The target, a LAGLIDADG homing endonuclease domain-containing protein from Candidatus Pacearchaeota (possibly a single domain of it): MKLKPSAKMKRRYLLIRGGKKDIENAILDYIGILGWANSSPYFVGQKGKEWILAVNRKELDRVKASFAVYPEKIEVIKVSGTLRGIK

The starting binder, a 121-residue nanobody: QVQLVESGGALVQPGGSLRLSCAASGFTDSTRVMRWYRQAPGKEREWVAGINLRSGKILYEDSVKGRFTISRDDARNTVYLQMNSLKPEDTAVYYCAKIDPITPKTVETYWGQGTQVTVSS

Structure prediction before any mutation:
């Protein structure tokens, strides 16, 4: 497969229990500003007490590790390749 | 090889103070976070406070803010929880946990054995 510049980014959707600012800080703390840019996190919405976060598929593991090492545990409830799977 | 040992739990009266210790050994330089949890009888283990050892960031659960303080001694590989103004509802077994992100995909959590804190008149 030839590399195309940002023409197609595959995403994963995470259902996350935690504060919105805590989620943002966790990602920035662990993988930095470059890691933020590479993971392209985007809050799609809320489901009850949980946030739905879209991230670059290639950075999913780093984003999950960010939540695991935050001083308060940020819990990833569910991961899906589609928004429908989050529900 | 990897070992966490909590100490300092005791019986104290309301309003009293205790300092818990969590001594870690066998860890590599990848260790980034230590957390304190507690579990009261018949209840789920709950997060109390945590520190990111790399950044120095500290967070506290709301009910302990202003009463509990995390500190560290890097030379001894030890994290402390100073608990002041203790209340009967602080009675629990206190556990430390150390989070080691071995790879981006593999995150290991290590637990100590726990130390009993009892706050009773």
């Amino acid at each position: 497969m030839k590399l195309k510049p940002s023409a197609k980014m595959k995403r994963r959707y995470l259902l996350i229990r935690g504060g919105k600012k805590d989620i943002e800080n966790a990602i920035l703390d662990y993988i930095g500003i470059l890691g933020w840019a590479n993971s392209s996190p985007y809050f799609v919405g809320q489901k009850g007490k949980e946030w739905i976060l879209a991230v670059n598929r290639k950075e999913l593991d780093r984003v999950k590790a960010s939540f695991a090492v935050y001083p308060e545990k940020i819990e990833v409830i569910k991961v899906s390749g589609t928004l429908r799977g989050i529900k | 090889q990897v070992q966490l040992v909590e100490s300092g739990g005791a019986l104290v009266q309301p309003g009293g103070s205790l300092r818990l210790s969590c001594a870690a050994s066998g860890f590599t330089d990848s260790t980034r976070v230590m957390r304190w949890y507690r579990q009261a009888p018949g209840k789920e283990r709950e997060w109390v406070a945590g520190i990111n050892l790399r950044s120095g960031k500290i967070l506290y659960e709301d009910s302990v803010k202003g009463r509990f303080t995390i500190s560290r001694d890097d030379a001894r590989n030890t994290v402390y929880l100073q608990m002041n103004s203790l209340k009967p509802e602080d009675t629990a077994v206190y556990y430390c946990a150390k989070i080691d992100p071995i790879t981006p995909k593999t995150v290991e959590t290590y637990w100590g054995q726990g130390t009993q804190v009892t706050v009773s008149s």

The site combined helical residues of the target, chiefly D29, Y30, D61, R62, A65, A68 and V69, with its loop from Y70 to K73. Numbering runs sequentially along each chain and follows no antibody scheme. All the structures and changes in binding described here were predicted, and none was measured.

In the nanobody's CDR1, R32 lay against target Y30 and V33 against target V69, while R35 hydrogen-bonded to the target backbone at A68, Y70 and P71. Framework W47 also bonded to the backbone of target P71. From CDR2, K57 formed a salt bridge with target D29, and L59 covered target Y70 and P71. CDR3 met the helical surface, with P101 on target V69, P104 and K105 on target D61, and V107 on target A68. Each variant carried a swap in the binder and was compared with the parent, the best design up to that point.

V33→I ranked far worse than the starting design. Valine had rested on target V69, and with isoleucine the complex could not be modelled with confidence. Both side chains are hydrophobic and β-branched, so the cost of a single extra carbon suggested a very tight fit.

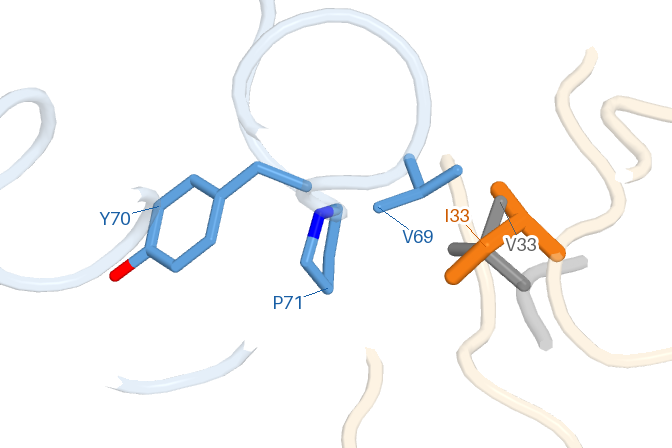
V33→I, with the old side chain in gray, the new one in orange and target V69, Y70 and P71 in blue. These views use one predicted model apiece and draw its polar contacts as dashes; the text goes by what most predictions agree on, which may be fewer bonds.

G50→F, in CDR2, was computed to be strongly unfavorable. The glycine had only grazed target P71, and the variant had no dependable binding mode. A glycine with so little contact can look like a gap to fill, but here the absence of a side chain may have let the target loop come close.

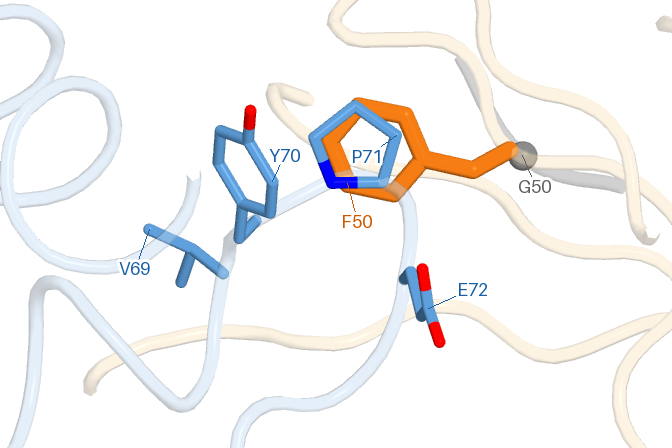
G50→F, with the variant laid onto the parent's pose, beside target V69 through E72.

S55→N, also in CDR2, was expected to enhance affinity, and this variant became the parent. Serine had made no consistent contact, whereas asparagine just reached target D29. A somewhat longer polar side chain plausibly suited the surroundings of a carboxylate, although so light a touch hardly explained the gain.

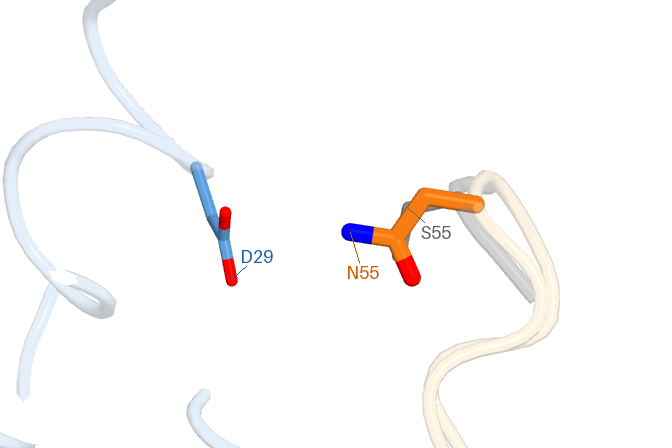
S55→N near target D29.

With L59→I the ranking was essentially unchanged, and leucine stayed. Either isomer lay against target Y70 and P71. These rings apparently accepted an aliphatic partner of this size wherever its branch fell.

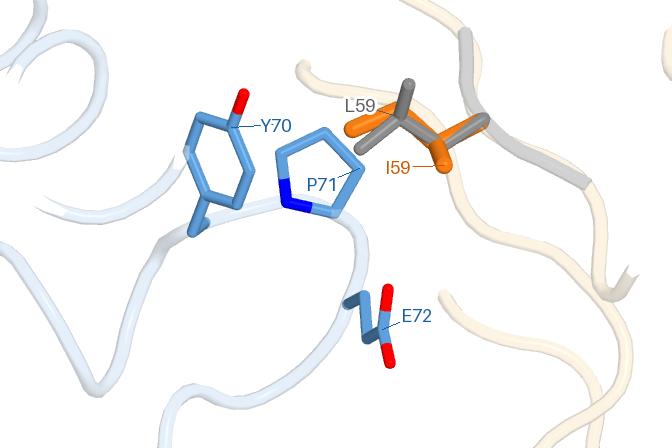
L59→I beside target Y70, P71 and E72.

At the same position, L59→W was expected to reduce affinity sharply. In place of leucine's fit against target Y70 and P71, there was no reliable arrangement of the two chains. Tryptophan often stacks well on tyrosine and proline, but the rigid indole was probably too large for this spot.

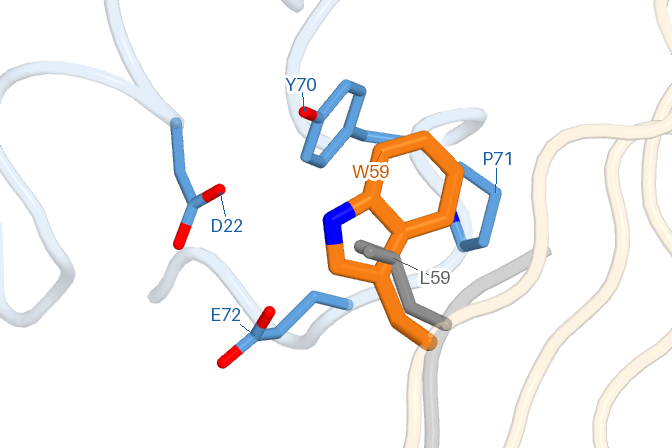
L59→W with target D22, Y70, P71 and E72.

In CDR3, V107→W ranked far below the parent. Valine had been sitting on target A65 and A68, and the tryptophan variant could not be placed convincingly. Alanines a helical turn apart offer a shallow hydrophobic surface, and a bulky ring there may have held the rest of CDR3 away.

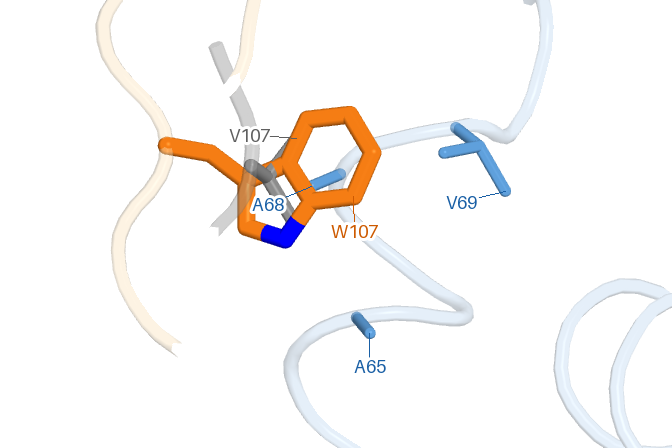
V107→W facing target A65, A68 and V69.

V33→L was computed to be highly unfavorable. Valine's contact with target V69 again gave way to an uncertain complex. Leucine has isoleucine's volume but branches farther out, so the shared result pointed to size more than to a particular shape.

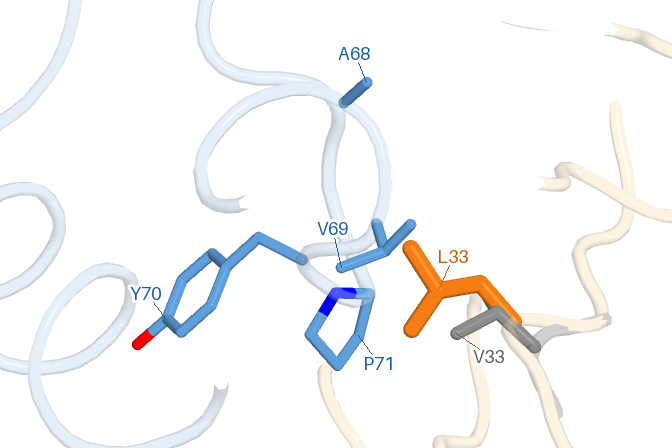
V33→L, superimposed on the parent's pose, with target A68 through P71.

N55→Y ranked worse, so asparagine was retained. Tyrosine lay more fully against target D29, and binder N52 gained a hydrogen bond to the backbone of target V69. In CDR3, however, I99 came off target V69, P104 off target R62 and V107 off target A65. The ring may have tilted the nanobody, improving contact at CDR2 at greater expense to CDR3.

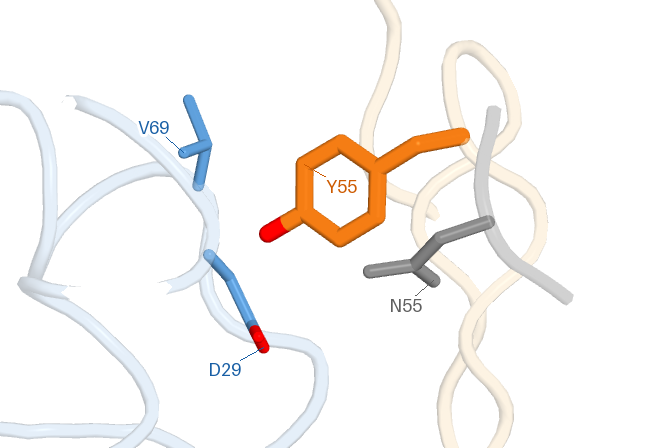
N55→Y with target D29 and V69.

A large loss of affinity was expected from R35→Q. Arginine had bonded to the target backbone at A68, Y70 and P71 while lying along target P71 and K73, and glutamine left no well-defined complex. A guanidinium group can donate to several carbonyls at once, which a shorter, neutral amide probably could not reproduce.

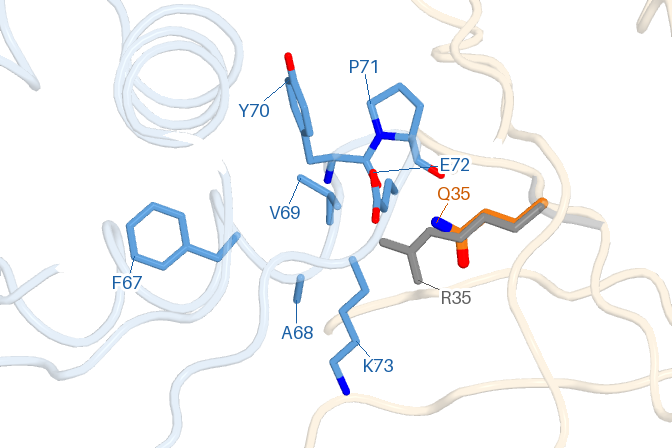
R35→Q, overlaid on the parent's pose, alongside target F67 through K73.

T106→R, in CDR3, was computed to be favorable and joined N55 in the parent. Neither threonine nor arginine touched the target consistently, so the contacts did not explain the result. An effect on the loop's conformation or the binder's surface charge was possible, but remained conjecture.

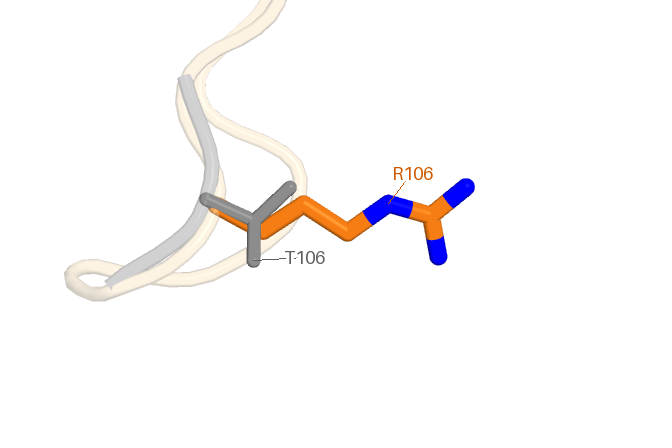
T106→R, with no target residue near enough to be drawn.

V33→F ranked far worse than this new parent. Where valine had fitted against target V69, phenylalanine gave no trustworthy model of the interface. That agreed with the idea of a cramped position, since the ring is larger than either aliphatic replacement.

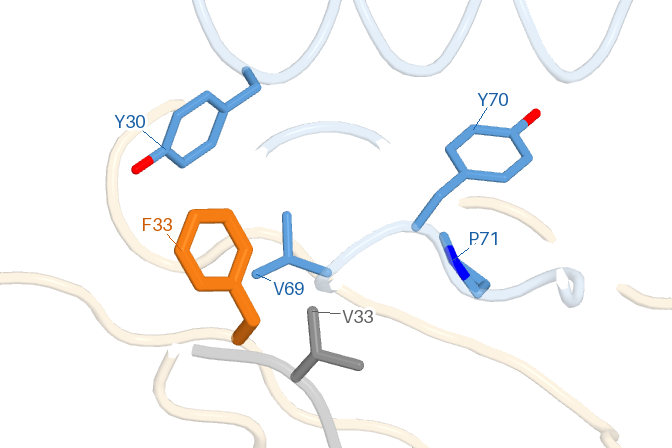
V33→F among target Y30, V69, Y70 and P71.

P104→L was expected to reduce affinity. Proline had touched target D61 and R62, and leucine kept only R62. The losses spread along CDR3, with I99 leaving target V69, P101 leaving target Y30 and V107 leaving target A65. Because proline restricts the backbone, it may have been holding the loop in a shape that presented these neighbors to the target.

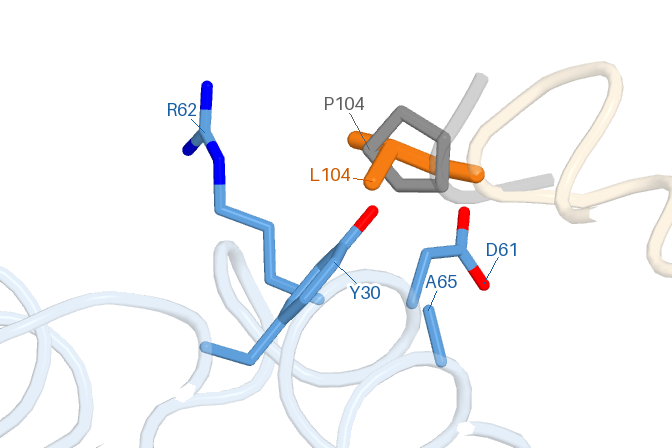
P104→L with target Y30, D61, R62 and A65.

The swap R35→H was computed to be very unfavorable. Arginine's hydrogen bonds to the target backbone had no clear counterpart, as the variant's position on the target was uncertain. Histidine can donate a hydrogen bond, but like glutamine it is shorter than arginine and usually uncharged, so reach and charge both remained plausible requirements.

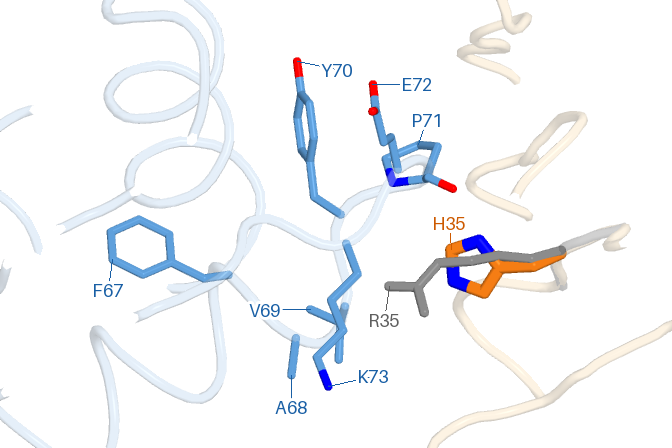
R35→H, laid onto the parent's pose, next to target F67 through K73.

P101→D ranked better and was carried forward with N55 and R106. In the parent, proline had lain against target Y30 and V69. Aspartate stayed against Y30 and added a hydrogen bond to it, while both this position and binder I99 lost contact with target V69. A carboxylate is a good acceptor for a tyrosine hydroxyl, and the new bond apparently outweighed the lost packing. Unlike the swap at binder P104, this one replaced a proline with something that found a specific polar partner.

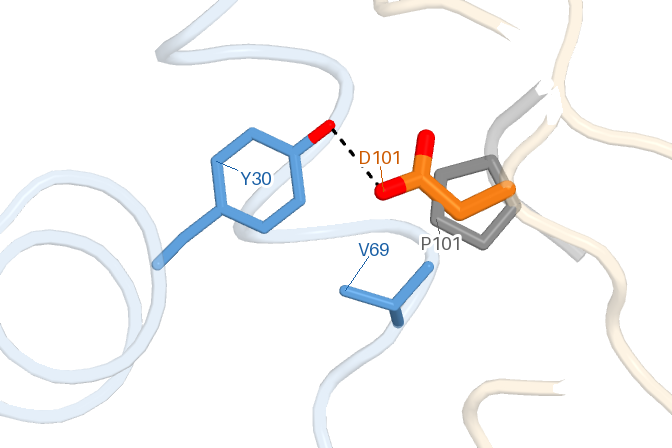
P101→D beside target Y30 and V69.

L59→W, repeated on the updated parent, again ranked far worse. This time the complex was interpretable: tryptophan kept leucine's contacts with target Y70 and P71 and extended to target E72. Meanwhile binder R35 lost its packing against target K73, and binder K57 its packing against target P71. The indole seemed to gain its extra reach by unsettling other residues around the target loop.

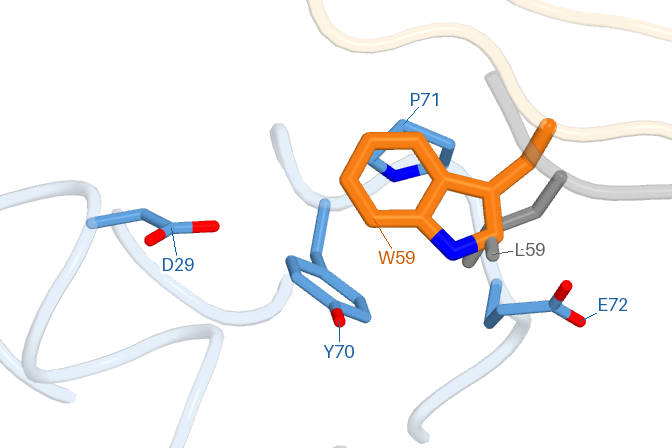
L59→W with target D29, Y70, P71 and E72.

G50→W was expected to reduce affinity greatly. Where glycine had only brushed target P71, tryptophan pressed against it and hydrogen-bonded to the backbone of target V69. New hydrogen bonds also linked binder W47 to target E72, and binder N52 and N55 to target D29. But binder R35 lost its bonds to the backbone of target A68 and P71, along with its packing on P71. As with phenylalanine, a ring here probably crowded the loop, and the added bonds apparently could not repay the disturbance to R35.

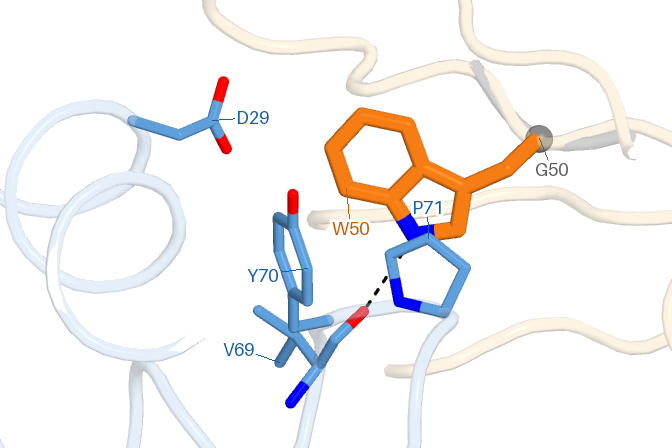
G50→W, with the parent laid onto the variant's pose, among target D29, V69, Y70 and P71.

V107→M was computed to be unfavorable, and valine remained. Methionine kept the contact with target A65 but exchanged target A68 for V69. The penalty was milder than the earlier one for tryptophan, yet both suggested that compact valine matched this shallow patch better than a longer or bulkier side chain.

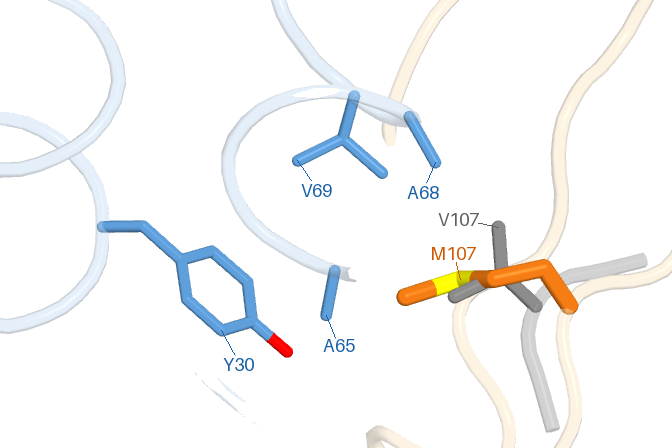
V107→M with target Y30, A65, A68 and V69.

The best design overall was S55→N + T106→R + P101→D, which ranked far better than the start and had a confidently predicted interface: QVQLVESGGALVQPGGSLRLSCAASGFTDSTRVMRWYRQAPGKEREWVAGINLRNGKILYEDSVKGRFTISRDDARNTVYLQMNSLKPEDTAVYYCAKIDDITPKRVETYWGQGTQVTVSS

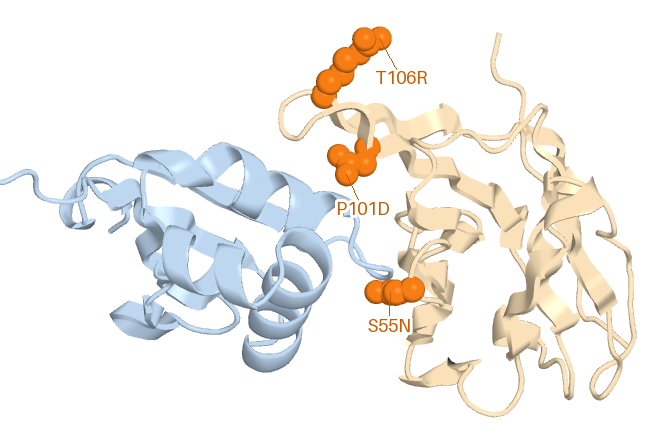
The whole final complex, with the target in pale blue, the binder in pale orange and the side chains that differ from the start as orange spheres.

Taken together, the predictions favored a binder that fitted closely around the target segment from A68 to K73. Binder R35 appeared central, its long, charged side chain bonding to the exposed backbone, and neither glutamine nor histidine could stand in for it. Around it, the preferred binder residues were small or medium-sized: valine at 33 against target V69, glycine at 50 beside target P71, and leucine or isoleucine at 59 over target Y70 and P71. Binder R32 and W47 also contributed contacts, as did the final design's salt bridges from K57 to target D29 and from K105 to target D61, though no swap tested these positions.

On the helical part of the site, the predictions favored aspartate at binder position 101 to bond with target Y30, proline at 104 against target D61 and R62, and valine at 107 on target A65 and A68. They also preferred asparagine at binder 55 near target D29 and, for no evident structural reason, arginine at 106. What they disfavored was shortening R35, replacing P104 with leucine, or adding bulk at 33, 50, 59 or 107. Every aromatic swap, including the one at 55, lowered the predicted affinity, and wherever such a complex could be interpreted, the ring's new contacts came with losses elsewhere in the interface.